A glutamine stands on the side of a helix in a bacterial VRR-NUC domain-containing protein, a polar residue among mostly greasy neighbours. A nanobody is modelled against that patch, and we follow it one mutation at a time, each made on the best design so far. Every structure and every effect on binding here comes from computation, not from measurement.

The target, possibly one domain of a larger protein: MPRNMPPTDGYPSEHLEQVQLVAMVEAAYPREAAMLFAIPNGGDRNVLVAVKLKKEGVRRGVPDMFLALPRGGWHGLFIEMKRRRGGVVSREQKEYIAALNAAGYRACVCRGCDEAFEAIRNYLK

The starting nanobody: QVQLQESGGGLVQAGGSLRLSCAASGNILELLVLGWYRQAPGKEREFVAAIAWSGFSYYADSVKGRFTISRDNAKNTVYLQMNSLKPEDTAVYYCASALRTYWGQGTQVTVSS

Here is the predicted structure of the unmutated complex.
Amino acid sequence: MPRNMPPTDGYPSEHLEQVQLVAMVEAAYPREAAMLFAIPNGGDRNVLVAVKLKKEGVRRGVPDMFLALPRGGWHGLFIEMKRRRGGVVSREQKEYIAALNAAGYRACVCRGCDEAFEAIRNYLK
Amino acid sequence: QVQLQESGGGLVQAGGSLRLSCAASGNILELLVLGWYRQAPGKEREFVAAIAWSGFSYYADSVKGRFTISRDNAKNTVYLQMNSLKPEDTAVYYCASALRTYWGQGTQVTVSS
């Protein structure tokens, strides 16, 4: 079974939820989708790549995605993607999200592509 | 590789119904979100509806409440149930991957008044 396939518990991986979100936003908000992008926030496999990325400014706790459009006095929307069930929000992620909200960004945790899409829809209102 | 094939189009009177099908095969990542688009003569292709693997769906305002998108993941098939059809719905309907890299050949829907 490929790593990207839904697990047997019926809940997609965080990766698959993010792929679905990007695809839904591209379909529904094609103009705004150009300003939605993923943020690298950690290497998995190669220690040398992880060290390089850290030296290039990759930070633990930074949310997975950013919508770079100002709305309603906010300077953009950060989204931390999680599985619908079983995903853990680390202390570093909670602290970074709080710091972003304090700095004038909207930042939130979304469990599943539907929560994330709704957050984007509400933000763009 | 992704293949998409639409079926179910035809001629119907205003107020009638049609059900379109999109049979999909290929790379699963490309099939996680599928959408319906339509193009009327002389107009740009426009978004109709999209559905994610999870069942989450979204509709263009012009069809909301009249059209229902659904999918059967075991069959890799997406459906568009079109009710209360209007002459303005006359178009070629296309099934597409959500990034619009892969398209079906289209199926004609003609709504007579």

Numbering runs sequentially along each chain, with no antibody scheme. The glutamine is the target's Gln20, and it hydrogen bonds to the backbone of the nanobody's Trp53 and Ser54 in CDR2. The rest of CDR2 covers the same helix and reaches a second one at the target's Asp114 and Phe117. CDR1 extends toward the target's N-terminal loop, while in CDR3 the nanobody's Arg100 hydrogen bonds to the backbone of the target's Glu26.

The first mutant changes tyrosine 58 to tryptophan in CDR2, where the tyrosine rests against the target's Ala28 and Phe117. Against the starting design, it loses badly on predicted affinity. No reliable binding pose emerges, so there are no new contacts to read, but the double ring may be too bulky.

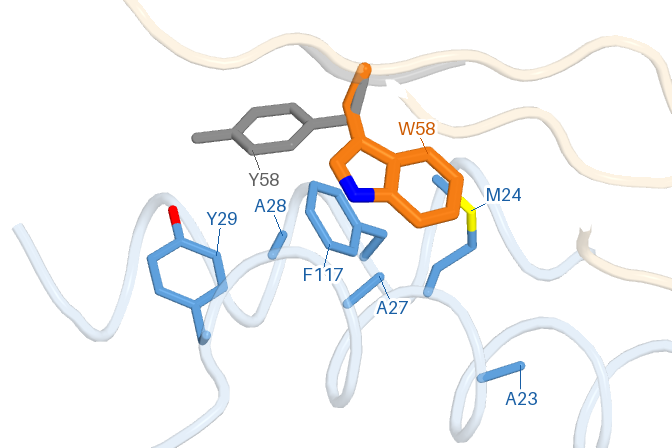
Tyrosine 58 to tryptophan, overlaid on the earlier pose near the target's Ala28 and Phe117, with the old side chain gray, the new one orange and target residues blue. Only one of the repeated predictions is pictured each time, with dashes for its possible hydrogen bonds; the text goes by what most predictions agree on, which may be fewer bonds.

Mutating tyrosine 58 to serine removes that same ring altogether. My guess from the model is that this leaves binding about unchanged. Serine keeps the target's Phe117 and loses Ala28. Elsewhere, the nanobody's Ala52 gains the target's Met24, while its Lys64 comes near the target's Arg121, a like charge. Gains and losses may cancel, and the tyrosine stays.

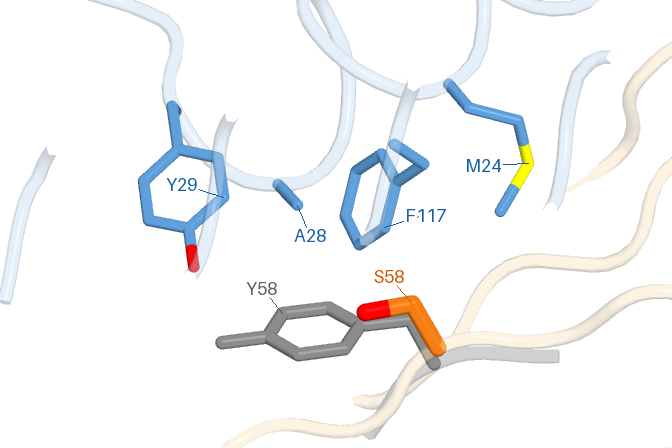
Tyrosine 58 to serine, with the target's Met24, Ala28 and Phe117.

In CDR3, alanine 98 to valine enlarges a residue that touches the target's Ala23. Predicted binding worsens. Valine reaches the target's Ala27 as well, but the nanobody's Arg100 loses its hydrogen bond to Glu26. The extra bulk probably nudges the loop out of place.

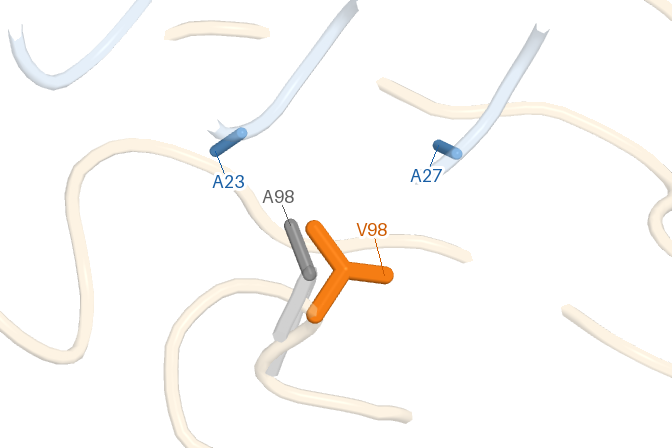
Alanine 98 to valine, with the target's Ala23 and Ala27.

Alanine 98 to isoleucine puts a longer branched chain opposite the target's Ala23. Against the starting design, this mutant loses heavily on computed affinity. The model cannot place it with confidence, which fits a gap too narrow for much more than a methyl group.

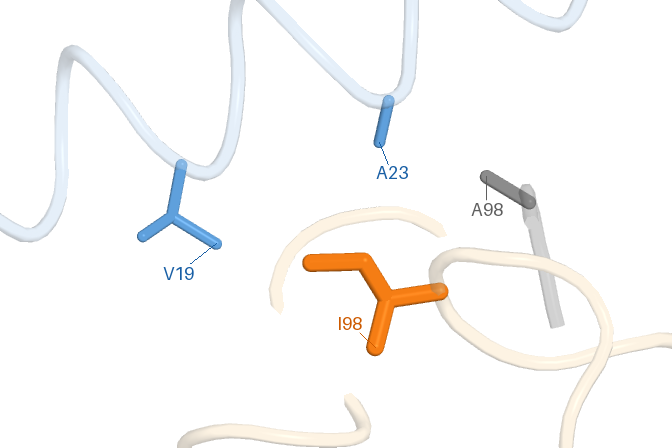
Alanine 98 to isoleucine, with the target's Val19 and Ala23.

Tyrosine 58 to methionine swaps the ring beside the target's Ala28 and Phe117 for a flexible, greasy chain. I expect this to weaken binding sharply. There is no trustworthy pose to explain why, but being hydrophobic does not seem to be enough here.

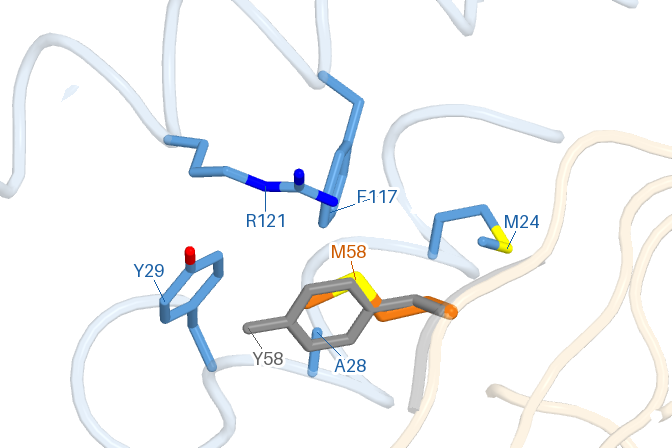
Tyrosine 58 to methionine, with the target's Met24, Ala28, Phe117 and Arg121.

Nearby in CDR2, phenylalanine 56 to asparagine replaces a ring that lies against the target's Met24, Asp114 and Phe117. Modelled binding gets much worse, and the pose becomes uncertain. A short, polar amide is presumably a poor cover for the hydrophobic surface between the helices.

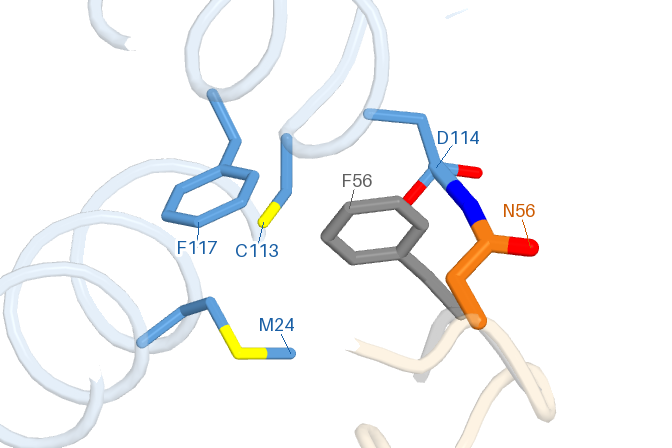
Phenylalanine 56 to asparagine, with the target's Met24, Cys113, Asp114 and Phe117.

Alanine 98 to phenylalanine offers the target's Ala23 a flat ring in place of a methyl. Against the starting design, the mutant falls far behind on predicted affinity, with no convincing pose. Every enlargement tried here has hurt, valine least, so space looks like the limit.

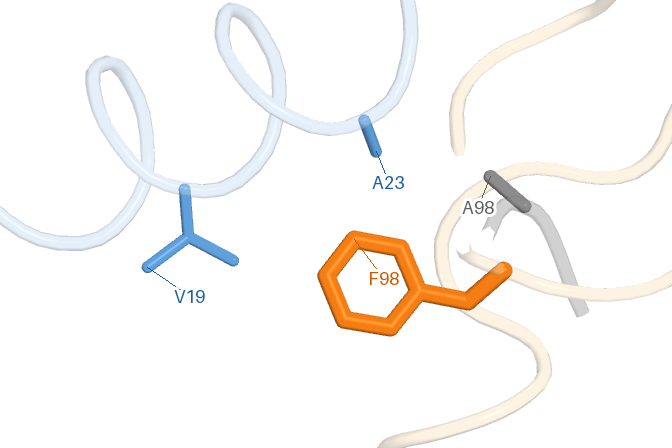
Alanine 98 to phenylalanine, with the target's Val19 and Ala23.

Valine 33 to leucine lengthens a CDR1 residue nestled among the target's Gln20, Ala23 and Met24. The model suggests that this weakens binding greatly. It finds no dependable pose, and I suspect valine already fills the available room at the centre of the interface.

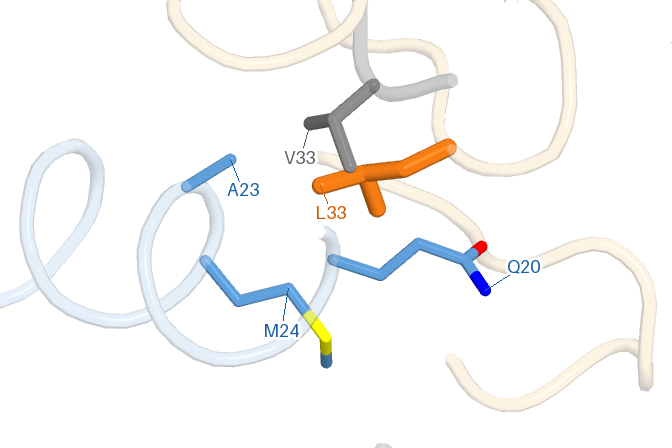
Valine 33 to leucine, with the target's Gln20, Ala23 and Met24.

Next door, leucine 32 to isoleucine reshapes a side chain that touches the target's Val19. Predicted binding improves. Isoleucine keeps Val19 and adds Leu16 and Gln20, so branching nearer the backbone seems to suit the helix surface. Around it, the nanobody's Trp53 trades the target's Pro6 for Met1 and Pro2, and its Ile28 slips off Met5. This mutant becomes the best design so far, and Ile32 is carried forward.

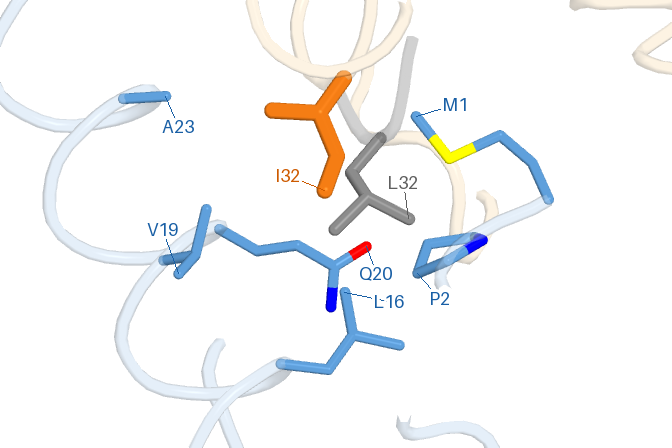
Leucine 32 to isoleucine, with the target's Leu16, Val19 and Gln20.

Then comes tyrosine 58 to lysine. In the current model, the tyrosine touches the target's Ala28, Phe117 and Arg121 and hydrogen bonds to its Tyr29. Against the best design so far, the lysine mutant loses by a wide margin on computed affinity. Its pose is unresolved, though a long, positive side chain near Arg121 is a plausible liability.

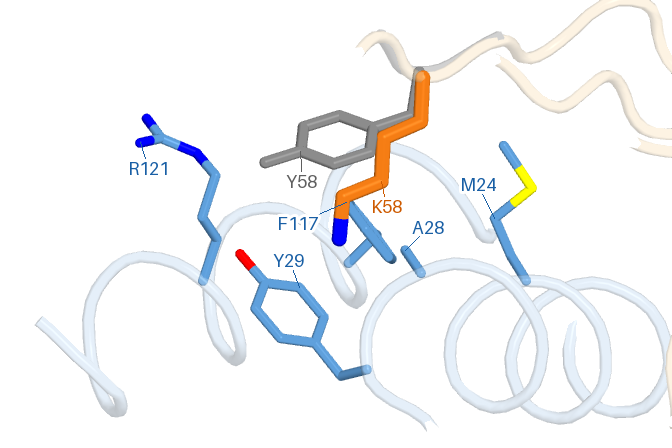
Tyrosine 58 to lysine, overlaid on the earlier pose near the target's Tyr29, Phe117 and Arg121.

Alanine 52 to leucine adds bulk where CDR2 meets the target's Gln20. My guess from the prediction is that it weakens binding severely. No credible complex forms. Leucine may crowd the glutamine away from its backbone partners just along the loop.

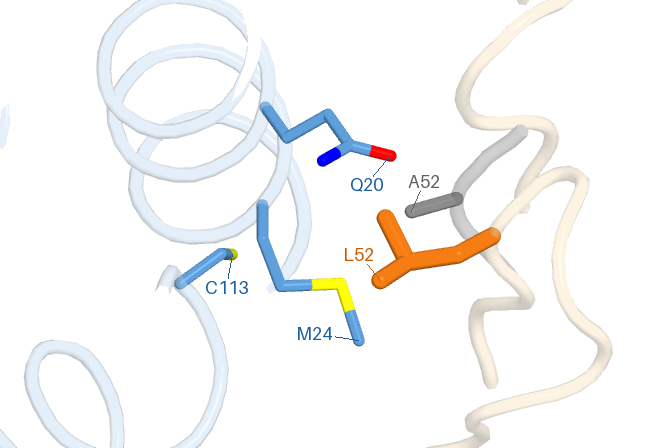
Alanine 52 to leucine, with the target's Gln20, Met24 and Cys113.

In CDR3, leucine 99 to isoleucine alters a residue lying against the target's Glu26. Computed binding holds roughly steady. Isoleucine makes the same contact, suggesting that this spot cares little where the chain branches. The leucine stays.

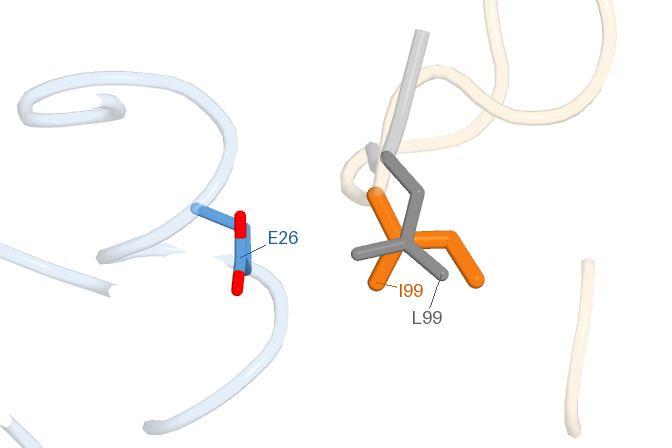
Leucine 99 to isoleucine, with the target's Glu26.

Isoleucine 32 to phenylalanine puts a ring where the nanobody meets the target's Leu16, Val19 and Gln20. Against the best design so far, it gives up a great deal of predicted affinity. The ring keeps Leu16 and finds Asn4 but leaves Val19 and Gln20, and the nanobody's Trp53 loses the target's Met1 and Pro2. It seems too large to sit along the helix as leucine and isoleucine do.

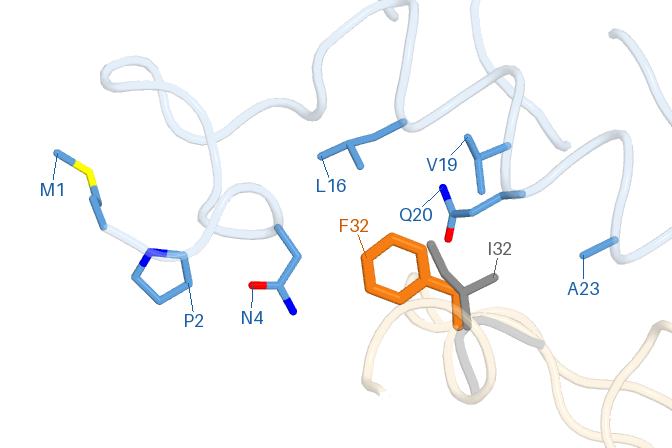
Isoleucine 32 to phenylalanine, with the target's Asn4, Leu16, Val19 and Gln20.

Alanine 50 to tryptophan puts the largest side chain at the base of CDR2, where the alanine touches the target's Met24. I expect this to weaken binding drastically. The model settles on no clear pose, probably because the target's methionine already occupies the space the rings would need.

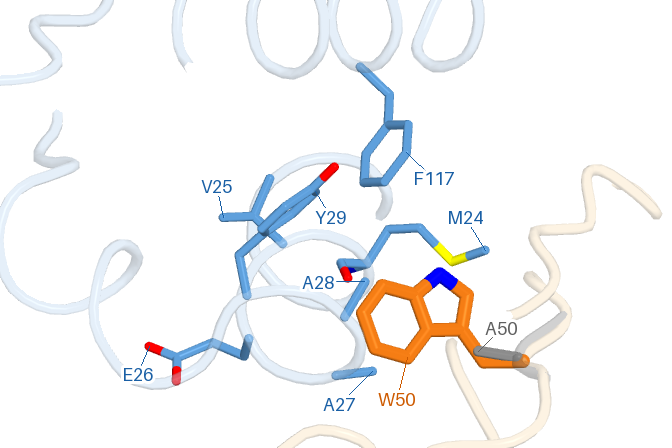
Alanine 50 to tryptophan, overlaid on the earlier pose near the target's Met24, Ala27 and Ala28.

Back in CDR1, isoleucine 28 to phenylalanine changes a residue that now only grazes the target's Met1. Modelled binding improves. The ring settles against the target's Met5, Pro6 and Leu16, apparently bridging the N-terminal loop and the helix with hydrophobic contact. The nanobody's Leu29 regains the target's Asn4, and its Trp53 moves from Met1 and Pro2 to Pro7. Phe28 joins Ile32 in the best design so far.

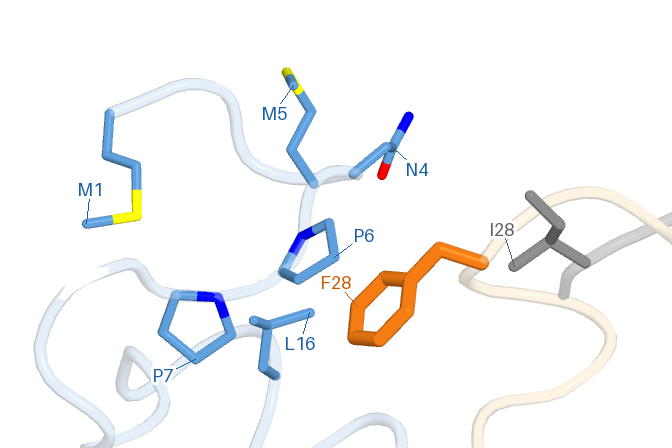
Isoleucine 28 to phenylalanine, with the target's Met5, Pro6 and Leu16.

Phenylalanine 28 to glutamate replaces that ring on the target's Met5, Pro6 and Leu16 with a negative charge. Against the best design so far, it loses on predicted affinity. Glutamate merely brushes the target's Met1, Pro2 and Arg3, and the nanobody's Leu29 lets go of Asn4. The nearby arginine does not appear to repay the lost hydrophobic contact.

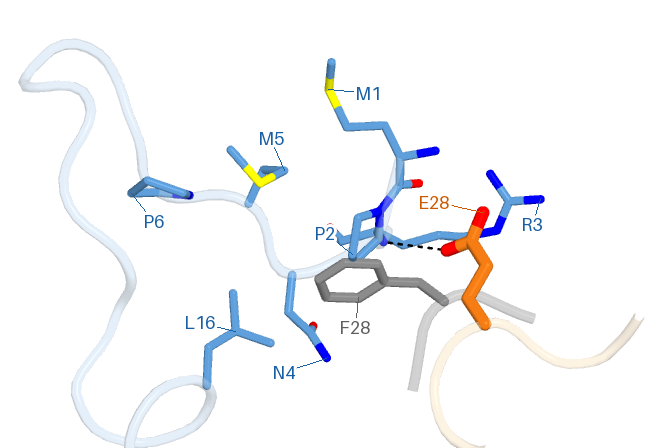
Phenylalanine 28 to glutamate, with the target's Met1, Arg3, Met5, Pro6 and Leu16.

Tyrosine 58 to tryptophan returns, now with Phe28 and Ile32 in place. The tyrosine still touches the target's Ala28, Phe117 and Arg121 and hydrogen bonds to Tyr29. My reading of the model is that tryptophan again weakens binding greatly. The pose is once more unreliable, so the changes in CDR1 do not seem to help the larger rings fit.

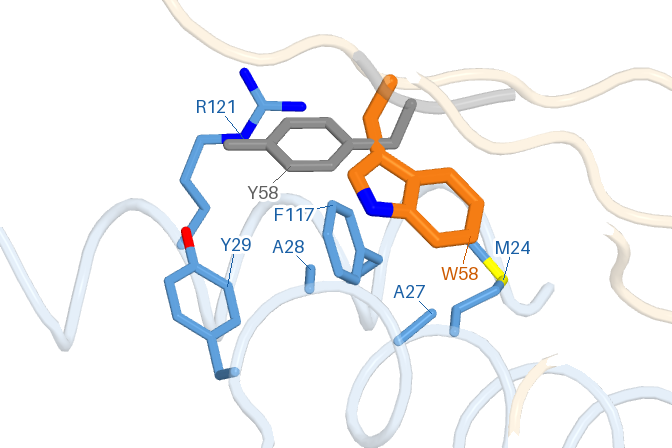
Tyrosine 58 to tryptophan, with the target's Ala28, Tyr29, Phe117 and Arg121.

Phenylalanine 56 to glutamine tests an amide longer than asparagine where the ring covers the target's Met24, Cys113, Asp114 and Phe117. Predicted binding worsens steeply. Glutamine keeps the other contacts but loses Phe117, and a new hydrogen bond from the nanobody's Ser54 to the target's Arg84 does not make up the difference. Both amides point to a need for the hydrophobic ring.

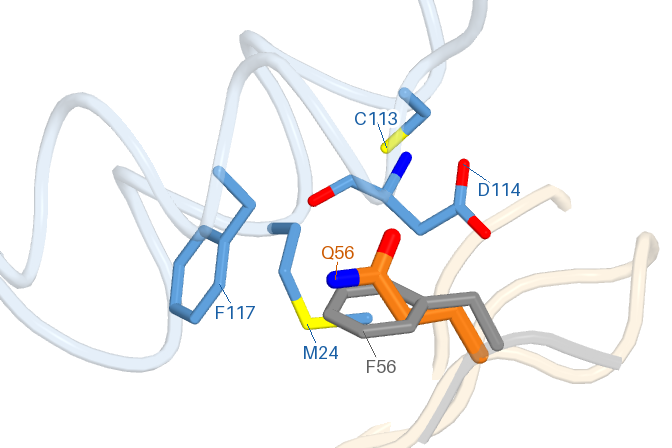
Phenylalanine 56 to glutamine, with the target's Met24, Cys113, Asp114 and Phe117.

Tyrosine 58 to threonine puts a short, branched side chain in place of the ring that reaches the target's Ala28, Tyr29, Phe117 and Arg121. Against the best design so far, this mutant wins on predicted affinity. Threonine gives up the hydrogen bond and sits against Met24 and Phe117, while the nanobody's Leu99 gains the target's Ala23. A compact residue may let the surfaces close up, with threonine's methyl supplying contact that serine lacks, though serine was tested on an earlier design. Thr58 is kept.

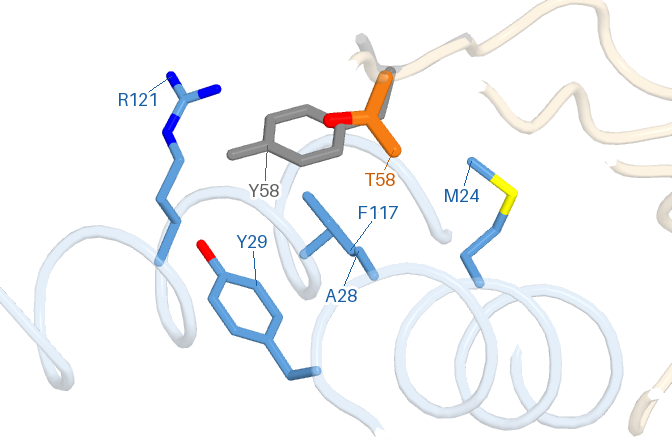
Tyrosine 58 to threonine, with the target's Met24, Ala28, Tyr29 and Phe117.

That mutant is the best design overall, carrying Phe28, Ile32 and Thr58. Its interface is confidently modelled, and it is predicted to bind far better than the starting nanobody.

Its sequence: QVQLQESGGGLVQAGGSLRLSCAASGNFLELIVLGWYRQAPGKEREFVAAIAWSGFSTYADSVKGRFTISRDNAKNTVYLQMNSLKPEDTAVYYCASALRTYWGQGTQVTVSS

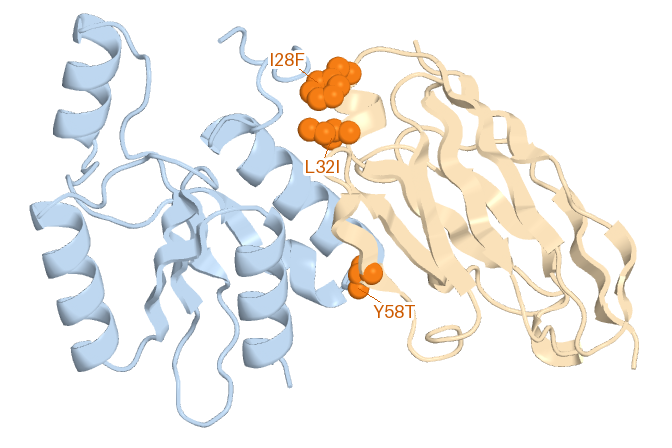
The final complex, with the target pale blue, the nanobody pale orange and the side chains that differ from the start as orange spheres.

The predictions favor a binder that lies close along the helix carrying the target's Gln20, Ala23 and Met24. That means small side chains in the middle: valine at nanobody position 33 and alanine at 50, 52 and 98. Every enlargement tried at those positions is predicted to cost affinity. The final model also holds Gln20 through the nanobody's Trp53 and Ser54, and pairs its Arg100 with the target's Glu26 in a salt bridge, though those nanobody residues were never varied.

Around that core, the predictions favor phenylalanine at nanobody position 56, over the target's Met24 and Phe117, and at 28, against Met5, Pro6 and Leu16. Position 32 prefers isoleucine against the target's Val19 and Gln20, while 99 accepts leucine or isoleucine. Position 58 does best with compact threonine and tolerates serine or tyrosine. The things to avoid are amides at 56, glutamate at 28, phenylalanine at 32, and tryptophan, methionine or lysine at 58.